Biochemist: The target is the EIF-4F 25 kDa subunit from Heteroscleromorpha, an mRNA cap-binding protein. Its site spans a largely hydrophobic helical face and the exposed edge of a sheet.

The target sequence is MASKEPDKPSTSESEKSQAPLIASVPAVTPERHPLQNKWVLWYLKNDKQKEWKDNLRKIICIDTVEDFWSVYNHIKPPSQISSGCDYMLFKEGIEPMWEDKTNKDGGRWLLNIDKRDRKDGVLDNVWMETLMCLIGEIFDDSSDDICGAVAQNRTKGDKISIWTRVAKNKDHVHRIGYVIKFFY

The starting 70-residue minibinder is MLTKAEKRKKRLRFLLYLWRAAQGLPPPDDDLSDDEAVEELERRMEERRAGININIRWRGWDDPDDDDDR

Predicted complex (target, then binder):
């Protein structure tokens, strides 16, 4: 009569160990979902003793959804890196500097985060959404103009920017801006 | 054959999948229509934006840079 606990002492085992759940999930398909582009994650250190380029470190190339999440979940969010440092995600073959041949005639959509909003994870959330927009190729006809994105941890106010290839292509610049404003 | 608008909805549906994964939520049901997926994504973005002030502006590299960065 003291069945104060659920009548299913088997709840955790029988339901989860019933072949249907386990058989349907782990045994069959190691799903790898290719991204449309290959991306490279970079980190910029803030060592004032070094030339800018010597602070720039390539971390890893990402070309699947699974690789993206594996990397993202194992690195510090941008709010937790040292002030003055950057994360950067750029298409393979494009260096994250404005001098790069793909970047040099372009520009950026700059998102300034008010320093009063630095708490509550705003930088981290906006950065994650930016990364998903890039790898998800949501800029439609303008996606080829996307070069990459940068998250800048700054005490004066964090910044996120999306770099585009051709500043003079006003239609693509404005379409990219429209998509950005949809999310932010 | 998909129109441009339909391709856009598919990309936004994919973005909803990514967004839910980021939140630790299950992926969208297969029965969720593309229109419903877009509506869910729009609602979640609006809820996330509430009370957050982000200044968004364009800058070409030929503009003077700010003093924060190279």
């Amino acid at each position: 009569m003291a069945s104060k606990e659920p009548d299913k002492p088997s709840t955790s085992e029988s339901e989860k160990s019933q072949a249907p759940l386990i058989a349907s999930v782990p045994a069959v398909t190691p799903e790898r979902h290719p991204l449309q582009n290959k991306w490279v994650l970079w980190y910029l250190k803030n060592d004032k003793q070094k030339e800018w380029k010597d602070n720039l470190r390539k971390i890893i190339c990402i070309d699947t959804v699974e690789d993206f999440w594996s990397v993202y979940n194992h690195i510090k969010p941008p709010s937790q890196i040292s002030s003055g440092c950057d994360y950067m995600l750029f298409k393979e073959g494009i260096e994250p500097m404005w001098e790069d041949k793909t970047n040099k005639d372009g520009g950026r959509w700059l998102l300034n985060i008010d320093k009063r909003d630095r708490k509550d994870g705003v930088l981290d959330n906006v950065w994650m959404e930016t990364l998903m927009c890039l790898i998800g190729e949501i800029f439609d006809d303008s996606s080829d103009d996307i070069c990459g994105a940068v998250a800048q941890n700054r005490t004066k106010g964090d910044k996120i920017s999306i770099w585009t290839r051709v500043a003079k292509n006003k239609d693509h610049v404005h379409r990219i801006g429209y998509v950005i404003k949809f999310f932010y | 054959m998909l129109t441009k608008a339909e391709k856009r909805k598919k990309r936004l549906r994919f973005l909803l999948y990514l967004w839910r994964a980021a939140q630790g939520l299950p992926p969208p049901d297969d029965d969720l229509s593309d229109d419903e997926a877009v509506e869910e994504l729009e609602r979640r973005m609006e809820e996330r934006r509430a009370g957050i002030n982000i200044n968004i502006r364009w800058r070409g590299w030929d503009d003077p840079d700010d003093d924060d960065d190279r």

Structural biologist: All structures and binding effects here are computed, not measured, and could be mistaken. The binder lays helices across the target's W69, M132 and F183, and pairs a strand with its R108 to N112. Changed positions always belong to the binder, and the residues they touch to the target.

Biochemist: The first trial makes F to Y at position 14, A to Y at position 22 and W to T at position 61. F14 touches V65 and G136, A22 touches W69 and M128, and W61 nestles among W98, G106 to R108 and W163. Does the binder stick better?

Structural biologist: No, predicted binding is worse. Y14 loses G136, Y22 loses W69, and T61 keeps its backbone bond to G106 but loses R108 and W163. Threonine probably cannot replace a broad ring, though any of the changes could contribute.

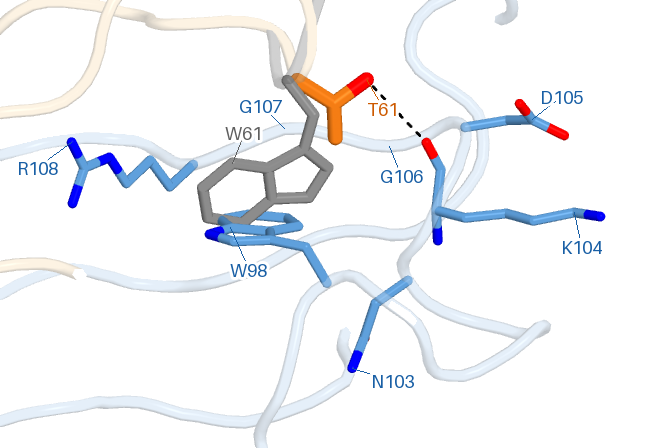
W to T at position 61 near the target's W98 and G106, with the old side chain gray, the new one orange and target residues blue. The close-ups each come from a single predicted structure, whose polar contacts are dashed; the description keeps to bonds found in a majority of the models.

Biochemist: Take A to R at position 22, Q to N at position 23 and D to N at position 65. A22 meets W69 and M128, Q23 grazes M128, and D65 pairs with R108. If built, would this beat the starting design?

Structural biologist: Probably not; it is predicted to fall short. R22 keeps alanine's partners, while N23 and N65 hold no lasting contact. The lost salt bridge or a charge beside hydrophobic residues could be responsible.

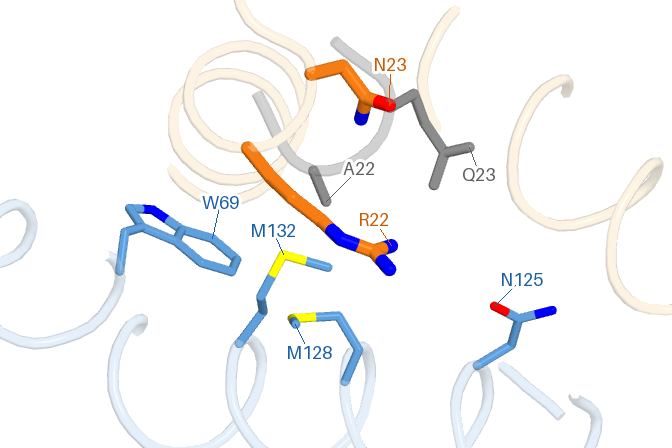
A to R at position 22 and Q to N at position 23, near the target's W69 and M128.

Biochemist: L15 lies against M132, I138 and F183. Does L to V at position 15 compromise recognition?

Structural biologist: No, predicted recognition improves, making this the current lead. V15 keeps I138 and F183 but leaves M132. A shorter hydrophobic side chain may let the helix settle more comfortably, though the contacts alone do not explain the gain.

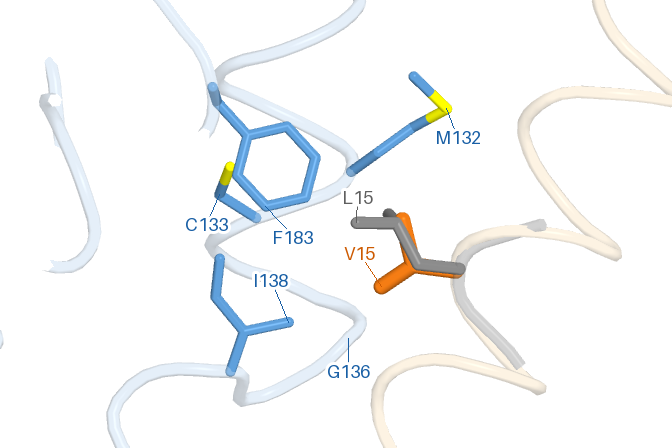
L to V at position 15, near the target's M132, I138 and F183.

Biochemist: What is the net effect of F to M at position 14, beside V65 and G136, with W to I at position 61, the ring between W98 and W163?

Structural biologist: A large predicted loss. M14 retains only V65, and I61 loses G107, R108, W163 and the hydrogen bond to N103. Flat aromatic surfaces may matter beyond simple hydrophobicity, but both positions change together again.

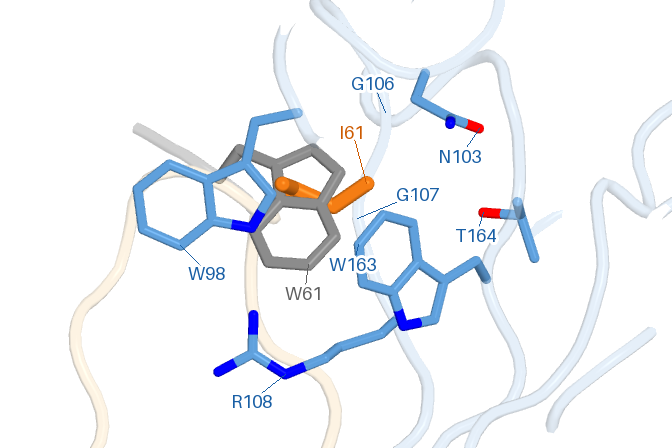
W to I at position 61, near the target's W98, R108 and W163.

Biochemist: M45 rests on F183. Does M to L at position 45 strengthen binding?

Structural biologist: No, predicted binding stays roughly where it was, so M45 remains. Leucine keeps F183 and also reaches E129, apparently doing the same hydrophobic job.

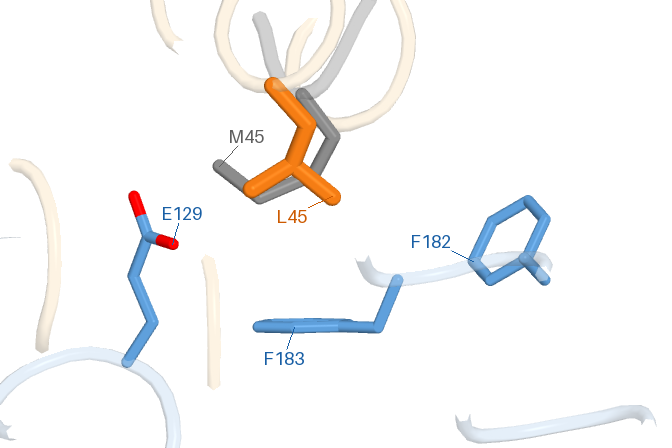
M to L at position 45, near the target's E129 and F183.

Biochemist: Next are K to H at position 4 and W to Y at position 58. K4 pairs with D141, and W58 sits among G107 to W109, T164, A167 and V173. Would this variant beat the current lead?

Structural biologist: Probably not; they come out even in the prediction, and neither change is kept. H4 loses the salt bridge. Y58 preserves the packing and adds hydrogen bonds to T164 and the G107 backbone. The effects may be small or may cancel.

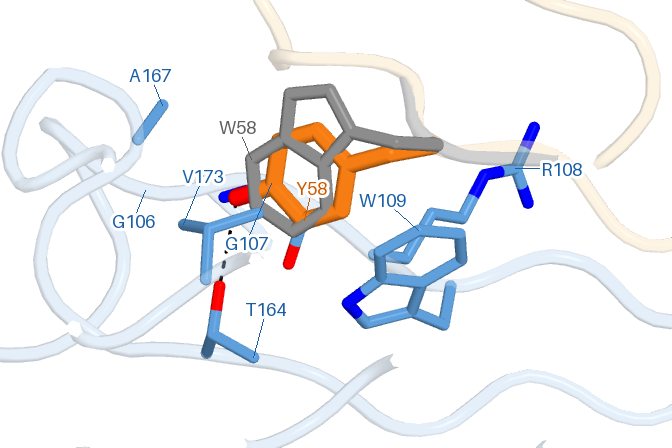
W to Y at position 58, near the target's G107, W109 and T164.

Biochemist: L18 touches W69, M132 and I135, and A22 touches W69 and M128. Do L to F at position 18 and A to P at position 22 compromise recognition?

Structural biologist: Yes, predicted recognition suffers badly, and the binder cannot be placed reliably. Proline lacks the backbone NH that a helix uses, and phenylalanine may crowd the helical face, but those are only inferences.

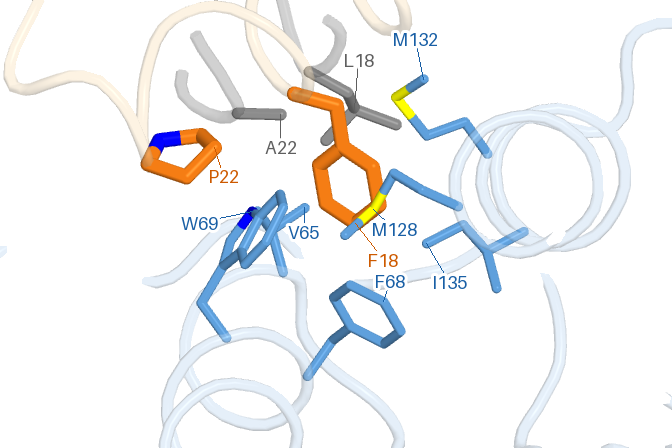
L to F at position 18 and A to P at position 22, near the target's W69, M132 and I135.

Biochemist: What is the net effect of K to G at position 4, F to L at position 14 and M to E at position 45? The old residues meet D141, the V65 and G136 patch, and F183, respectively.

Structural biologist: A large predicted loss, with no trustworthy arrangement to inspect. Glycine may loosen the helix, leucine offers less surface, and glutamate puts a charge where methionine covered a ring. Their shares cannot be separated.

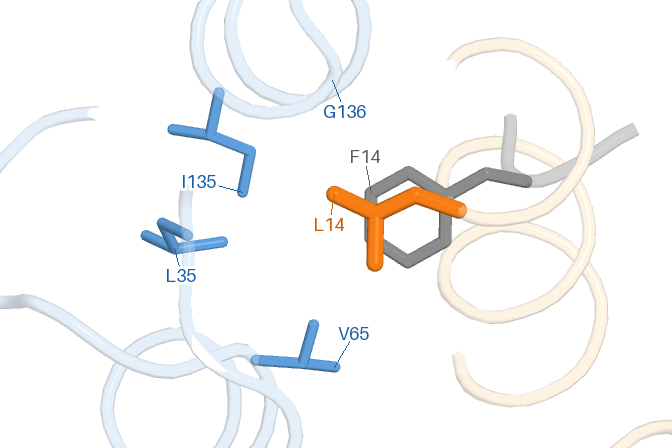
F to L at position 14, near the target's V65 and G136.

Biochemist: R8 forms a salt bridge with D140, and N55 pairs backbones with N112. Do R to Q at position 8 and N to Q at position 55 make the binder stick better?

Structural biologist: Yes, predicted binding improves, and both enter the current lead. Q8 trades the salt bridge for a hydrogen bond to the I138 backbone, while Q55 keeps the pairing. Glutamine generally suits strands better than asparagine, but either change could supply the gain.

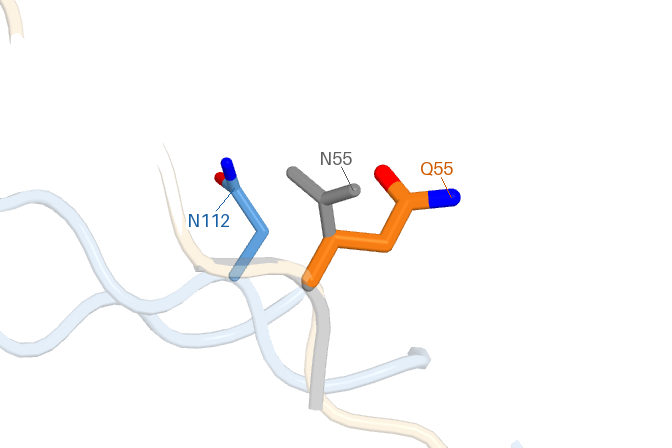
N to Q at position 55, beside the target's N112.

Biochemist: Consider R to K at position 57, W to Y at position 58 and D to F at position 67. R57 pairs backbones with L110, W58 fills the pocket by W109, and D67 pairs with K159. Would this outdo the current lead?

Structural biologist: Probably not; the predictions are level, so the lead stands. K57 keeps the pairing and leans on L110, Y58 again bonds to G107 and T164, and F67 finds no stable partner. The added contacts may offset lost salt bridges.

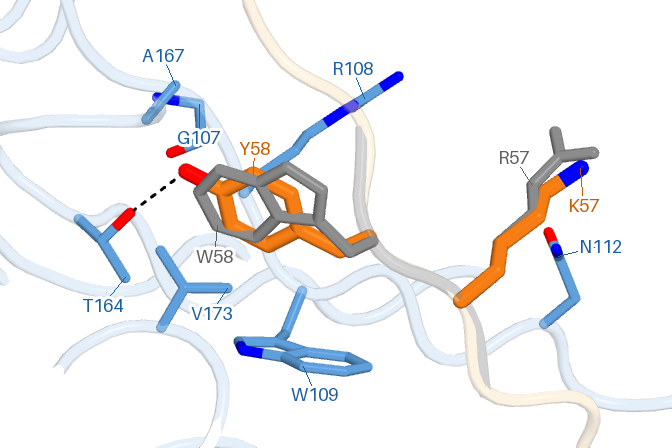
W to Y at position 58 and R to K at position 57, near the target's G107 to W109 and N112.

Biochemist: Now come W to L at position 19, R to H at position 49 and W to Y at position 58. W19 only brushes M128, E129 and M132. R49 touches Y184 and bonds to the F182 backbone, and W58 occupies its pocket. Is recognition compromised?

Structural biologist: No, it is predicted to improve, and all three join the current lead. L19 settles against M132, H49 hydrogen-bonds to E129 and the Y184 backbone, and Y58 bonds as before. Since tyrosine accompanied level results earlier, positions 19 and 49 seem likelier sources, though neither is isolated.

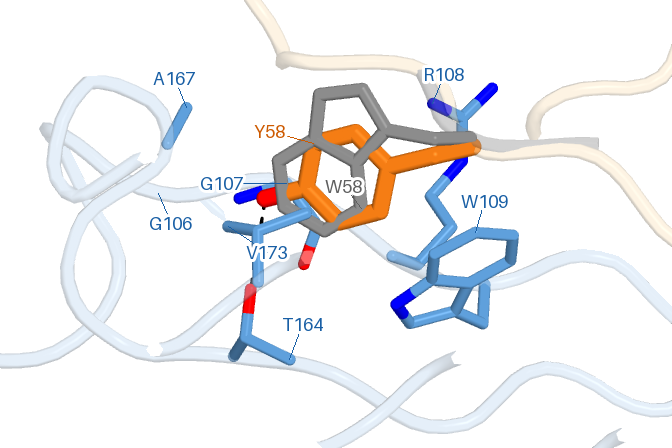
W to Y at position 58, among the target's G107, T164 and V173.

Biochemist: What is the net effect of M to R at position 45, I to V at position 54 and Y to W at position 58? M45 now touches E129 and F183, I54 touches L111, and Y58 bonds to G107 and T164.

Structural biologist: A large predicted loss. R45 shifts toward K181 to Y184, and the binder's H49 loses its bond to E129. V54 keeps L111, while W58 packs without tyrosine's hydrogen bonds. Tryptophan served in earlier leads, so I suspect the new charge or the smaller valine.

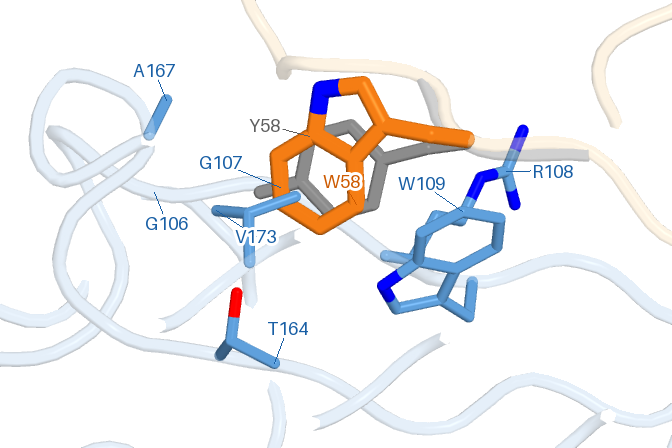
Y to W at position 58, near the target's G107, W109 and T164.

Biochemist: Take A to M at position 22, D to S at position 30 and M to I at position 45. A22 meets W69 and M128, D30 has no regular partner, and M45 meets E129 and F183. Does binding improve?

Structural biologist: No, predicted binding is much worse. M22 adds F68, Y72 and M132, S30 stays unengaged, and I45 swaps E129 for F182. More contact need not mean better fit: methionine may crowd the interface, or isoleucine's branching may disturb its helix.

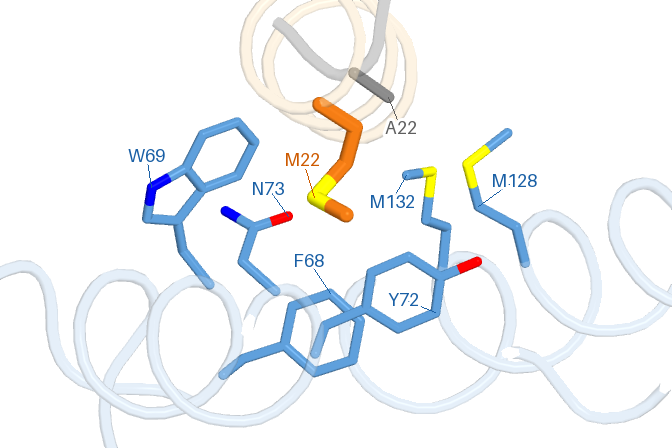
A to M at position 22, near the target's F68, W69, Y72 and M132.

Biochemist: Y58 packs by W109 and bonds to G107 and T164. If built, would Y to F at position 58 beat the current lead?

Structural biologist: Probably not; they are expected to be even, and tyrosine stays. F58 loses the hydrogen bonds and T164 but keeps the remaining packing, suggesting that the hydroxyl adds little.

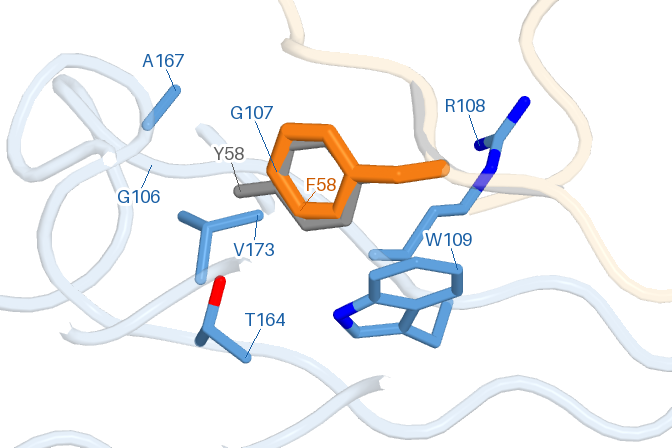
Y to F at position 58, near the target's W109, A167 and V173.

Biochemist: K4 pairs with D141, R13 has no lasting contact, and F14 covers V65 and G136. Do K to N at position 4, R to N at position 13 and F to N at position 14 compromise recognition?

Structural biologist: Yes, severely in the prediction, which yields no dependable placement. Asparagine is a poor helix former and probably a poor cover for the hydrophobic patch, though no single change can be blamed.

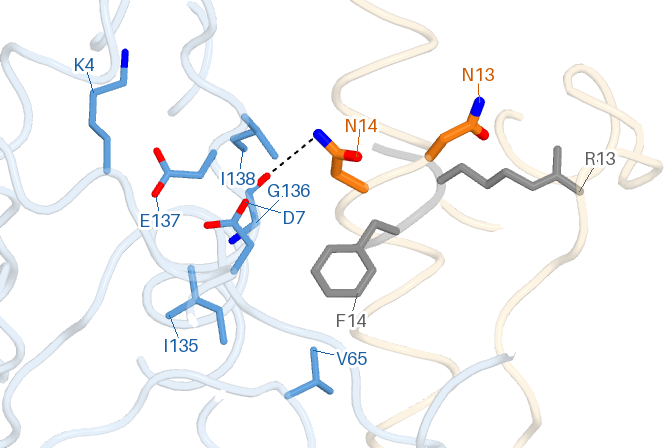
F to N at position 14 and R to N at position 13, with the target's V65, I135 and G136.

Biochemist: D29 has no steady partner, and G51 just skims D117. What is the net effect of D to Y at position 29 and G to N at position 51?

Structural biologist: A large predicted loss. Neither new residue holds onto the target, and helix contacts shift elsewhere. Direct contacts do not explain this; perhaps the loop before the strand needs glycine's flexibility.

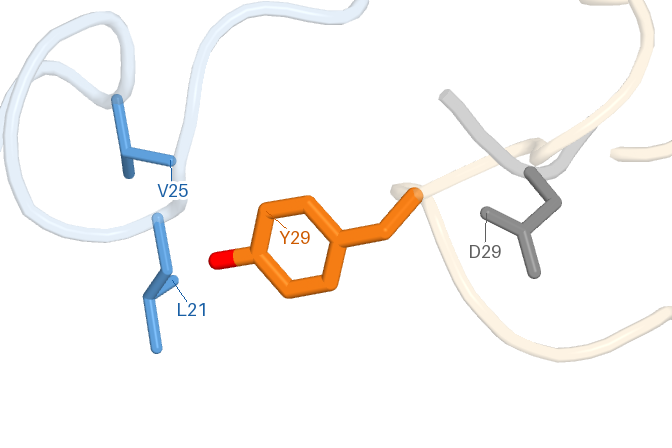
D to Y at position 29 near the target's L21 and V25, with the old binder laid onto the new pose.

Biochemist: Y58 fills the pocket lined by G107 to W109, T164, A167 and V173. Does Y to P at position 58 make the binder stick better?

Structural biologist: No, predicted binding is worse. P58 touches only W109. It probably underfills a space that all the aromatic residues occupy, and may distort the strand.

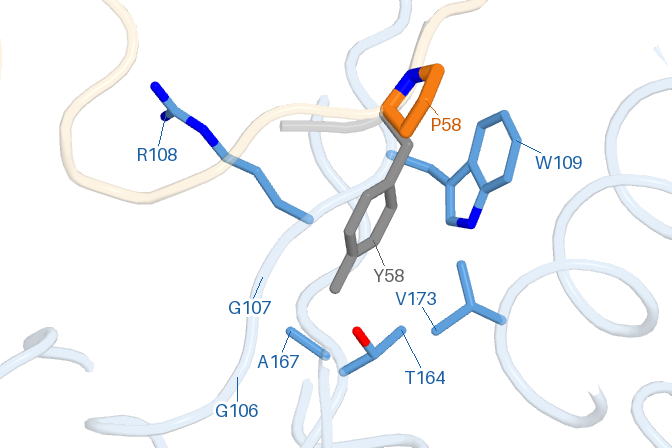
Y to P at position 58, near the target's W109, T164 and V173.

Biochemist: Which design is best overall?

Structural biologist: The lead from trial 11, carrying Q8, V15, L19, H49, Q55 and Y58. It is predicted to bind far better than the start, with a confidently modelled interface.

Its sequence is MLTKAEKQKKRLRFVLYLLRAAQGLPPPDDDLSDDEAVEELERRMEERHAGINIQIRYRGWDDPDDDDDR

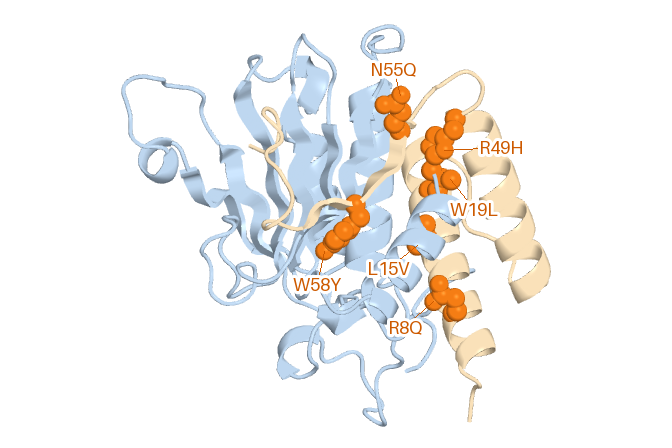
The whole final complex, with the target pale blue, the binder pale orange and side chains that differ from the start as orange spheres.

Biochemist: What does this target want from a binder?

Structural biologist: The predictions favor hydrophobic side chains of fitting size on the helical face: binder F14 against V65 and G136, compact V15, L18 and L19 around M132, small A22 by W69, and methionine or leucine at 45 on F183. Polar Q8 and H49 supply hydrogen bonds around that face.

Along the sheet edge, they favor backbone pairing through binder positions 55, 57 and 59, an aromatic ring at 58, and tryptophan at 61 between the target's W98 and W163.

They disfavor proline at 58. Designs that replace F14, G51 or W61, alter A22, or put a charge at 45 also fare worse, although each of those warnings rests on combined changes.